User: The target is the Inhibitor I9 domain of subtilisin-like serine protease EN45_076310 from Penicillium chrysogenum: SYIVVMNDGVSTAQFETHRNWAANVHARTRSLKGGESGPGKHFDINGMKGYSASFDDRTVKDIASDPTVKYVEPDMVVN

The starting nanobody, numbered sequentially, is: QVQLQESGGGLVQAGGSLRLSCTASGRTSSIKTMGWFRQAPGKDREFVAAIILNNGATDNAGSVKGRFTISRDNAKNTVYLQMNSLKPEDTAVYYCAAGNAKILRSEPLYDYWGQGTQVTVSS

Here is the predicted structure of the unmutated complex.
């Protein structure tokens, strides 16, 4: 899974719009493959907005290209 | 096509410092992320550090946090890895990598790779 972090200054409305869009991108991919859940839990910590999600590599590249995204990282196993 | 050229590797004593450089050439306008991975003999290649070129966001592996700093010079299509307080465990071939997406750690999602530069830290 991945953590998606939004750019500074992204509004709550923009964040929700992005997450809905990301869920739709994921849902289309999962429909073709009998898929799983997409965007999961989200956070807003002192204005830093982000969410965790299960995306395949192609989908995550599409999500990361969205202009409102600051960066994406793997939601790595705690080590 | 994008080509990556590393420089700055070498032999250094423990506690010393080195600065690695990686310059991108070719069709560089699509590059969103540049970073460094390393591979020690007999081990898997591991993430070291990366930077998102347009906003400066960075990530470092825990084993190098506080000792290594990644930075960028966008005018030169170059990123740097400042390596301080080097330890023998840092001995590895260091690879520059670049990606077309704003993704920091995920090695399979980097699109372009350099040839690597050897860093050897002696005790």
């Amino acid at each position: 899974s991945y953590i998606v972090v939004m750019n500074d200054g992204v509004s709550t409305a923009q964040f929700e719009t992005h997450r809905n869009w990301a869920a739709n991108v994921h849902a289309r991919t999962r429909s073709l493959k009998g898929g799983e859940s997409g965007p999961g839990k989200h956070f807003d910590i002192n204005g830093m907005k982000g969410y965790s999600a299960s995306f395949d590599d192609r989908t995550v590249k599409d999500i990361a290209s969205d202009p409102t995204v600051k960066y994406v990282e793997p939601d790595m196993v705690v080590n | 096509q994008v080509q990556l050229q590393e420089s700055g590797g070498g032999l250094v004593q423990a506690g010393g410092s080195l600065r690695l450089s990686c310059t991108a050439s070719g069709r560089t306008s699509s590059i969103k992320t540049m970073g460094w991975f390393r591979q020690a003999p007999g081990k898997d290649r591991e993430f070291v550090a990366a930077i998102i070129l347009n906003n400066g966001a960075t990530d470092n592996a825990g084993s190098v946090k506080g000792r290594f700093t990644i930075s960028r010079d966008n005018a030169k299509n170059t990123v740097y890895l400042q390596m301080n307080s080097l330890k023998p465990e840092d001995t590895a071939v260091y690879y520059c990598a670049a990606g077309n997406a704003k993704i920091l750690r995920s090695e399979p999602l980097y699109d372009y790779w350099g040839q690597g530069t050897q860093v050897t830290v002696s005790s």

Advisor: All structures here are computer models, and effects on binding are predicted from them rather than measured.

User: The first step gives the binder's CDR3 alanine in place of Gly99, valine in place of Ala101 and Ile103, and phenylalanine in place of Leu104. What happens?

Advisor: Predicted binding is much weaker, with no reliable pose. Originally, Ile103 rests against the target's Val60, Lys61, Ala64 and Val72, while Leu104 lies on its Tyr71 and Glu73. Reshaping these side chains may spoil the fit. The starting design remains the reference.

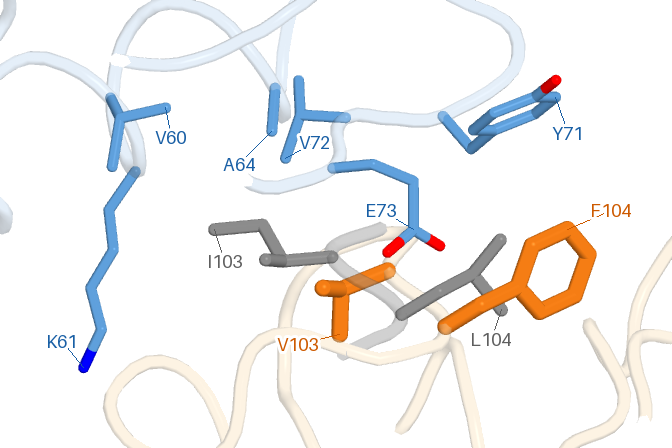
Phe104 and Val103 near the target's Tyr71 and Val60, with old side chains gray, new ones orange and target residues blue. Each close-up shows one of several predicted models, with close polar atoms joined by dashes; the text goes by what most predictions agree on, which may be fewer bonds.

User: What about threonine in place of Asp59, aspartate in place of Ala101, alanine in place of Ser106 and histidine in place of Pro108?

Advisor: Predicted binding is stronger, making this the reference. In CDR2, Thr59 removes a negative charge beside the target's Glu73. In CDR3, Asp101 settles against the target's Lys61, His108 gains a hydrogen bond to its Asp57, and Ala106 keeps the contact with its Pro74. Charge relief and the new bond plausibly help, though neither is isolated.

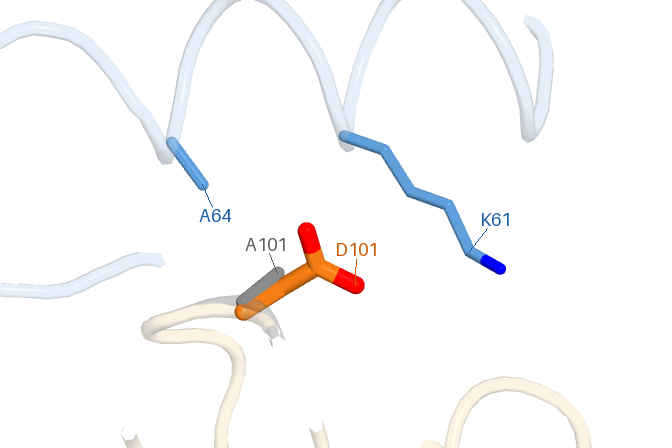
Aspartate in place of Ala101, beside the target's Lys61 and Ala64.

User: And asparagine in place of Ser30, with glycine in place of Ala57?

Advisor: The pair gives weaker predicted binding and is dropped. Position 30, in CDR1, makes no lasting contact either way. Ala57's methyl group leans on the target's Tyr71, whereas glycine only grazes its Lys70, which may cost some packing in this setting.

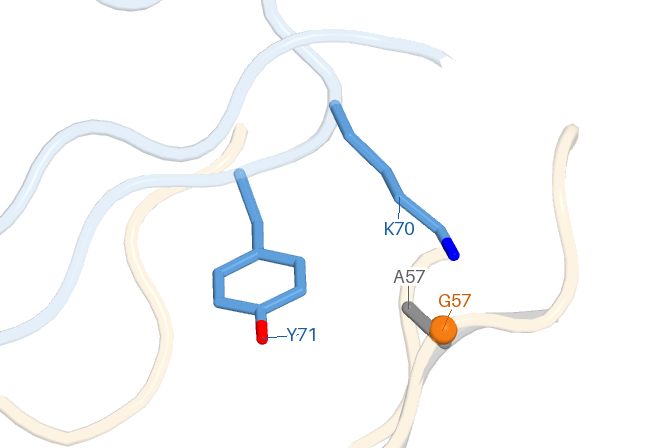
Glycine in place of Ala57, near the target's Lys70 and Tyr71.

User: Next come phenylalanine in place of Ser29, alanine in place of Gly99, valine in place of Ile103 and glutamate in place of Arg105.

Advisor: Binding is predicted to be far weaker, and the placement is uncertain. Arg105 forms a salt bridge with the target's Glu73, so glutamate could bring repulsion, while valine shortens a hydrophobic contact. The reference stands.

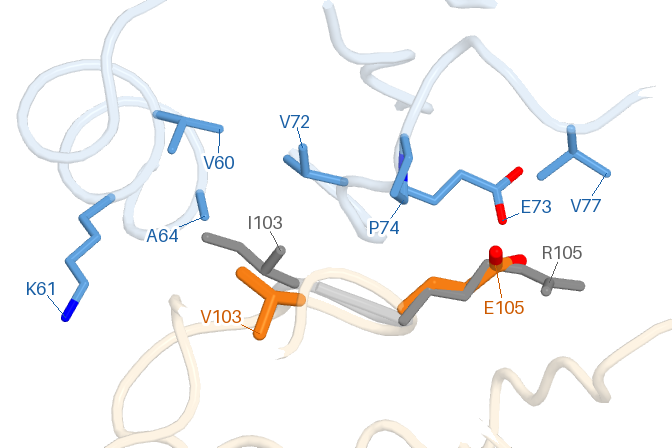
Glu105 and Val103, with the target's Glu73, Pro74 and Val60.

User: How about tyrosine in place of Asn55, tryptophan in place of Thr59, methionine in place of Lys102 and histidine in place of Leu104?

Advisor: Much weaker predicted binding, without a trustworthy pose, rules this out. In the reference, Asn55 hydrogen-bonds to the backbone of the target's Lys70, and Lys102 to that of its Asp66 and Val69. Methionine's side chain cannot donate such bonds, and the new rings may crowd the interface.

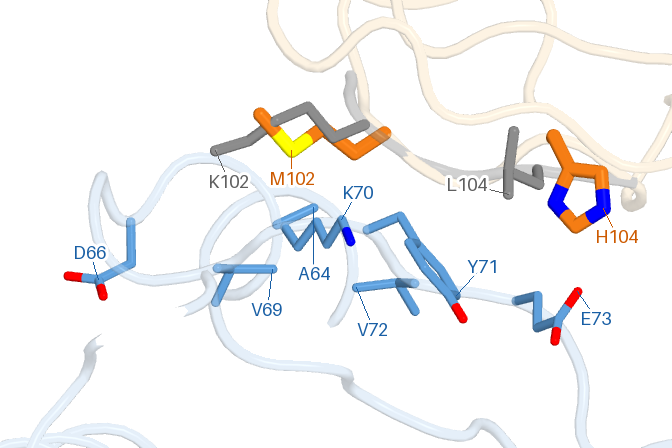
Met102 and His104 laid onto the reference pose, near the target's Asp66, Val69 and Tyr71.

User: Suppose the binder takes tyrosine in place of Ile52 and phenylalanine in place of Ala106.

Advisor: Predicted binding is far weaker, so neither stays. Ile52 sits against the target's Tyr71 and Ala106 against its Pro74. Either spot may lack room for a ring, but no dependable pose shows which.

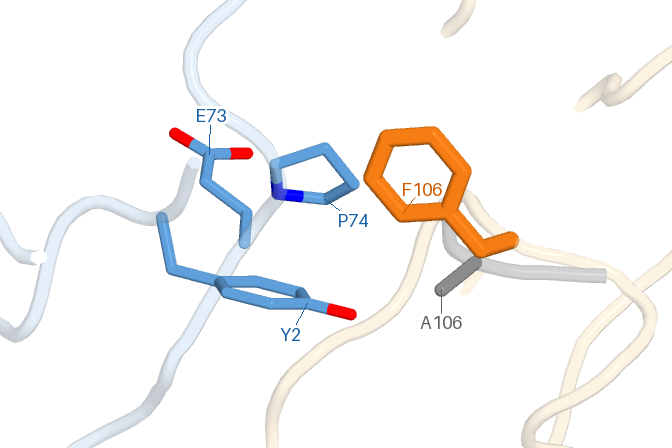
Phe106 laid onto the reference pose, near the target's Tyr2, Glu73 and Pro74.

User: What does valine in place of Ile103 do, alongside serine in place of Ala106?

Advisor: The prediction is weaker binding, leaving the reference unchanged. Val103 touches the target's Val72 but gives up isoleucine's contacts with the helix at Val60, Lys61 and Ala64. Ser106 only brushes the target's Tyr2 and Pro74. Reduced nonpolar packing is a likely explanation.

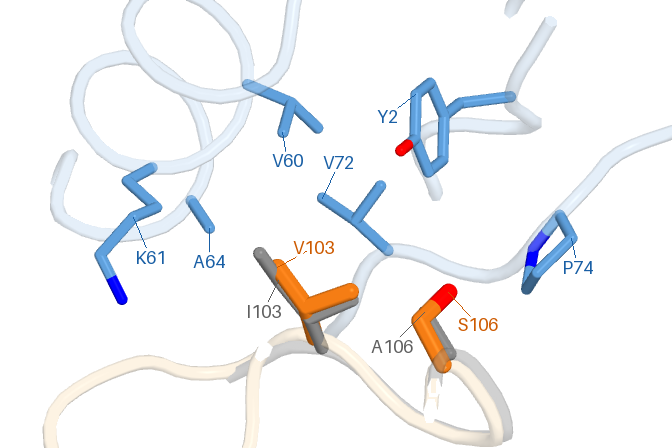
Val103 and Ser106, with the target's Val60, Val72 and Pro74.

User: Now serine in place of Ile52, glycine in place of Ala57, arginine in place of Thr59 and glutamate in place of Asp101?

Advisor: Predicted binding is weaker, and these are discarded. Ile52 and Ala57 both cover the target's Tyr71, so shrinking them together may expose that ring. With the pose uncertain, the new charged side chains cannot be judged.

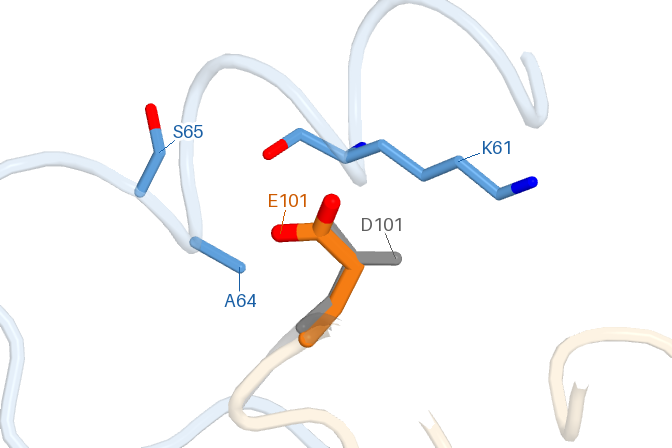
Glutamate in place of Asp101, near the target's Lys61, Ala64 and Ser65.

User: Consider tryptophan in place of Ala57, glutamate in place of Ile103, lysine in place of Leu104 and glutamine in place of His108.

Advisor: The reference stays, as predicted binding is much weaker and no convincing pose emerges. Positions 103 and 104 normally cover the target's Val60, Ala64 and Tyr71, where burying charges is probably costly. His108's bond to the target's Asp57 is also at risk.

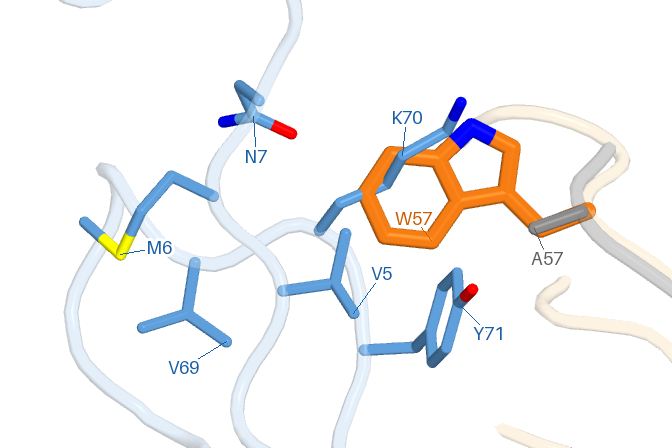
Trp57 laid onto the reference pose, near the target's Asn7, Lys70 and Tyr71.

User: What follows from asparagine in place of Asp101, isoleucine in place of both Leu104 and Arg105, and tyrosine in place of Asp111?

Advisor: Binding comes out far weaker in the prediction, with no settled pose, so the set is dropped. It removes both aspartates facing the target's Lys61, including the salt-bridging Asp111, and Arg105's bridge to its Glu73. Any single mutation's share is unclear.

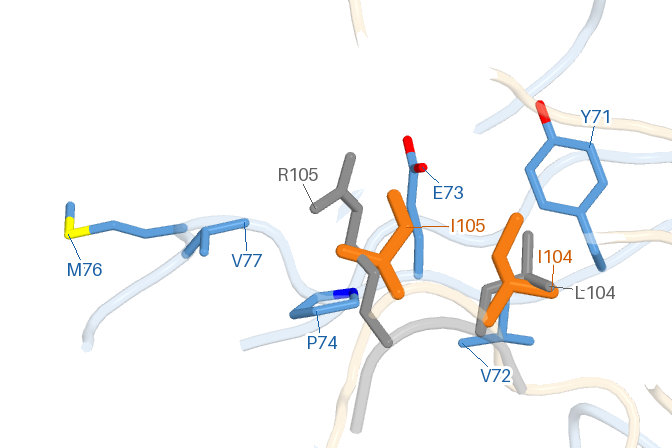
Ile104 and Ile105, near the target's Tyr71, Glu73 and Pro74.

User: And valine in place of Ile52, with glycine in place of Arg105?

Advisor: Predicted binding is much stronger, and this becomes the reference. Yet Val52 only skims the target's Lys70 and Tyr71, the salt bridge to its Glu73 disappears, and Ala106 loosens from its Pro74. Meanwhile, Thr59 gains a hydrogen bond to the target's Glu73, and Ile103 regains its Val72. Smaller residues may let the loops settle better, though the contacts hardly explain so large a gain.

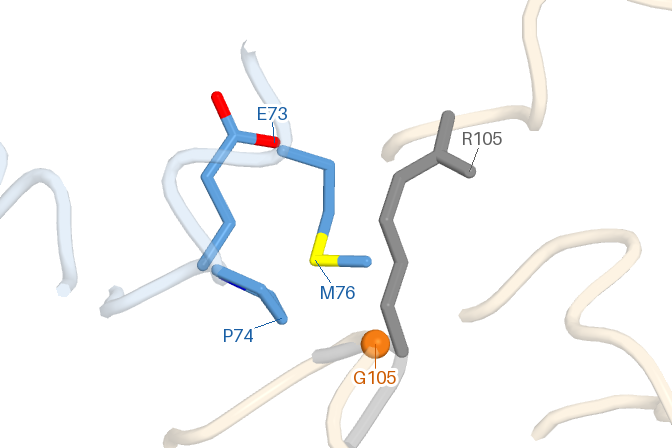
Glycine in place of Arg105, beside the target's Glu73, Pro74 and Met76.

User: Then proline in place of Ala57, isoleucine in place of Leu104, leucine in place of Ala106 and glutamate in place of Asp111?

Advisor: These make predicted binding much weaker and are not kept. Pro57 and Ile104 preserve their predecessors' contacts, Leu106 presses on the target's Tyr2 and Pro74, and Glu111 forms a salt bridge with its Lys61. However, Asn55 and Thr59 lose their hydrogen bonds to the target's Lys70 and Glu73, which may outweigh the additions.

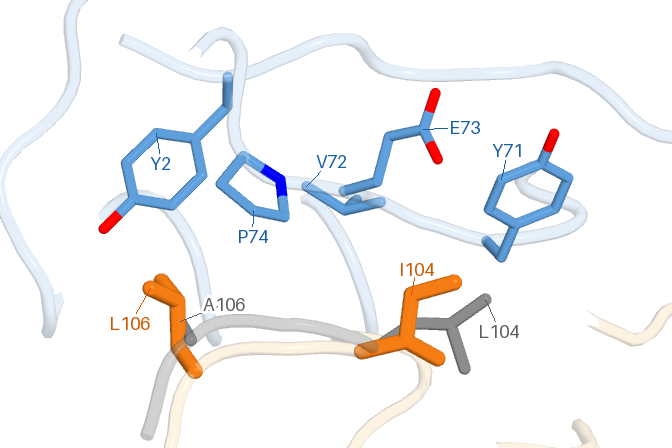
Ile104 and Leu106, with the target's Tyr2, Tyr71 and Pro74.

User: How does the binder fare with tyrosine in place of Val52, glutamate in place of Ala57, phenylalanine in place of Lys102 and methionine in place of Leu104?

Advisor: Its predicted binding is far weaker, and it cannot be placed reliably. Phenylalanine lacks the amino group Lys102 can offer the target's backbone at Asp66 and Val69, and larger neighbors may crowd the target's Tyr71. The reference holds.

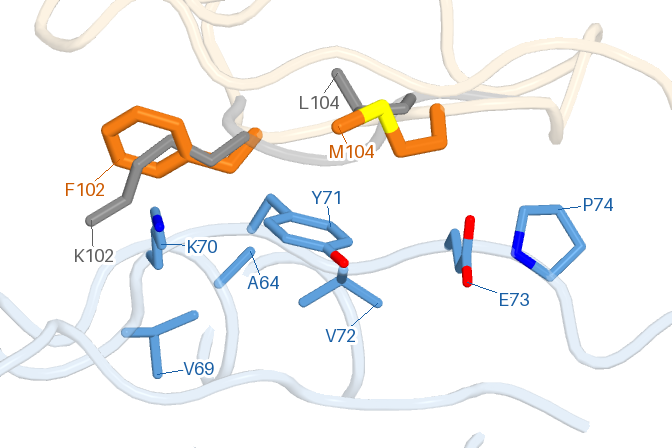
Phe102 and Met104 laid onto the reference pose, near the target's Val69, Tyr71 and Val72.

User: What about asparagine in place of Ser30, glycine in place of Ala57, leucine in place of Gly99 and proline in place of Asn100?

Advisor: Stronger predicted binding makes this the new reference. Positions 30, 99 and 100 make no lasting target contact, and Gly57 eases off the target's Lys70 and Tyr71. Asn55 now rests against that lysine, while Ile103 leaves the target's Val72. Asn30 and Gly57 were unfavorable together earlier, so context matters. Leu99 and Pro100 might steady CDR3, but the contacts do not settle the cause.

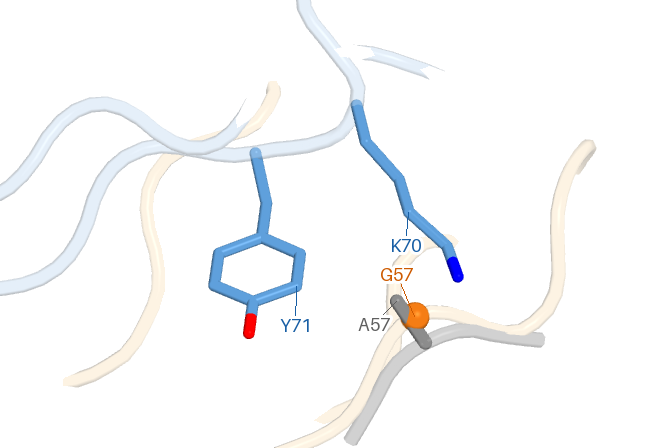
Glycine in place of Ala57, beside the target's Lys70 and Tyr71.

User: Next, aspartate in place of Gly57 and lysine in place of His108?

Advisor: Predicted binding is much weaker, so both are dropped. The binder's new aspartate forms a salt bridge with the target's Lys70, and Lys108 forms one with the target's Asp57. But Asn55 loses both its packing and its hydrogen bond at the target's Lys70. Exposed charge pairs may be poor compensation.

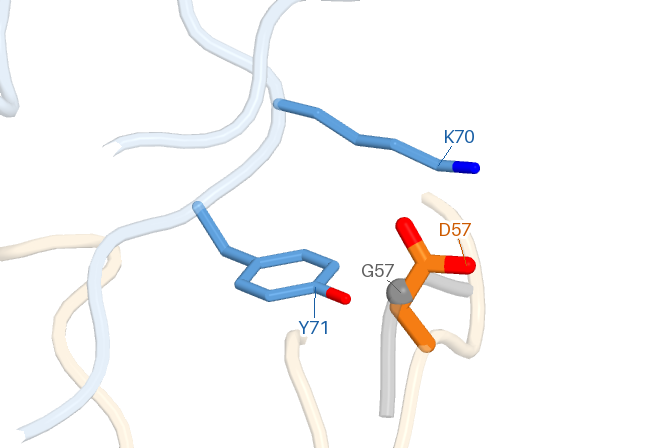
Aspartate in place of Gly57, with the target's Lys70 and Tyr71.

User: And leucine in place of both Asp101 and Gly105?

Advisor: Far weaker binding is predicted, with no credible pose, and the reference remains. Leu101 removes a negative charge beside the target's Lys61. Leu105 puts a branched, nonpolar side chain near its Glu73 and Pro74, which may fit poorly.

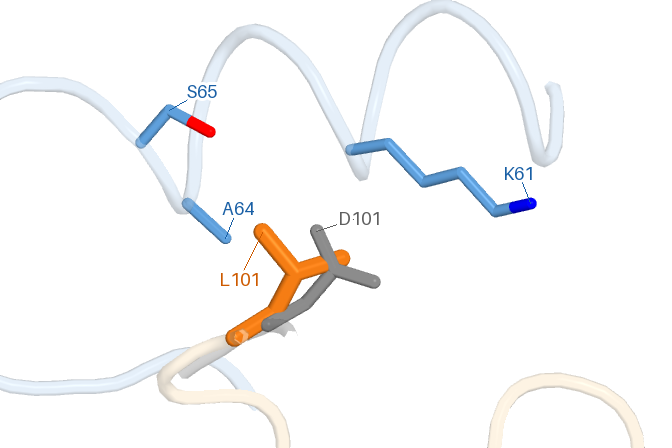
Leucine in place of Asp101, near the target's Lys61, Ala64 and Ser65.

User: What about phenylalanine in place of Asn55, asparagine in place of Gly57, glutamate in place of Asp101 and phenylalanine in place of Leu109?

Advisor: Predicted binding is much weaker, and none is kept. Phe109 spreads from the target's Asp57 onto its Tyr2, Val60 and Lys61. Asn57 meets the target's Lys70 and Tyr71, and Glu101 stays on its Lys61. Phe55, though, forfeits the hydrogen bond to the target's Lys70 backbone, a plausible contributor.

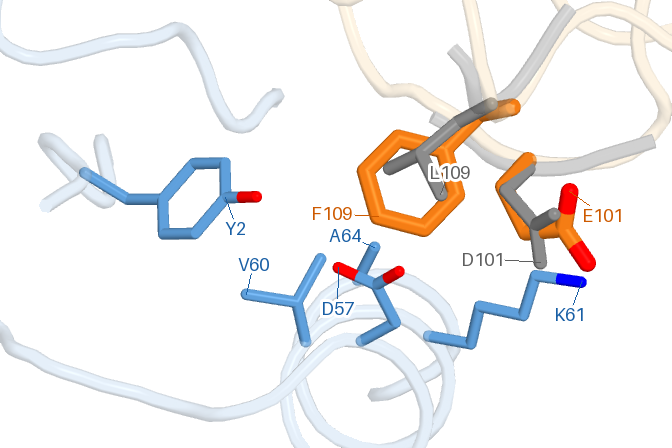
Phe109 and Glu101, with the target's Asp57, Val60 and Lys61.

User: Which design is best overall?

Advisor: The one that gained Leu99 and Pro100, with a confidently modelled interface and much stronger predicted binding than the start: QVQLQESGGGLVQAGGSLRLSCTASGRTSNIKTMGWFRQAPGKDREFVAAIVLNNGGTTNAGSVKGRFTISRDNAKNTVYLQMNSLKPEDTAVYYCAALPDKILGAEHLYDYWGQGTQVTVSS

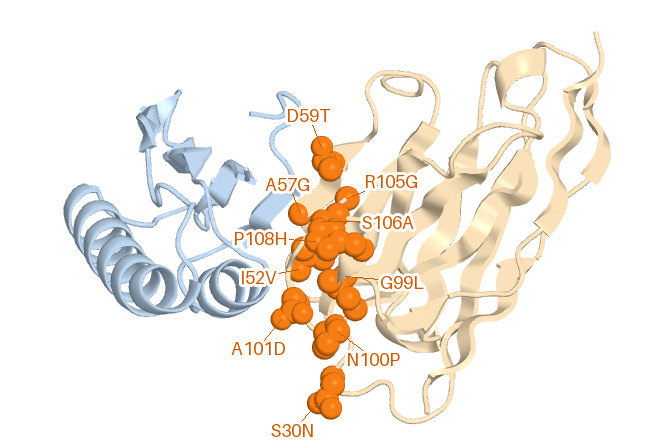
The final complex, with the target pale blue, the binder pale orange and side chains differing from the start as orange spheres.

User: What does this target want from a binder?

Advisor: The predictions favor a CDR3 that pairs its backbone with the target's Val72 through positions 102 and 104. Lys102 donates hydrogen bonds to the target's backbone at Ala64, Asp66 and Val69, while hydrophobic Ile103 covers its helix and Leu104 its Tyr71. Around these, Asp101 faces the target's Lys61, and His108 and Leu109 meet its Asp57.

In CDR2, they favor small polar side chains: Asn55 for the target's Lys70 backbone and Thr59 for its Glu73. Positions 52, 57, 105 and 106 are compact in the best design. Although mutations are never tested singly, the predictions argue against bulky rings there, charges at 103 and 104, acids beside the target's Glu73, and trading the CDR2 hydrogen bonds for salt bridges or extra packing.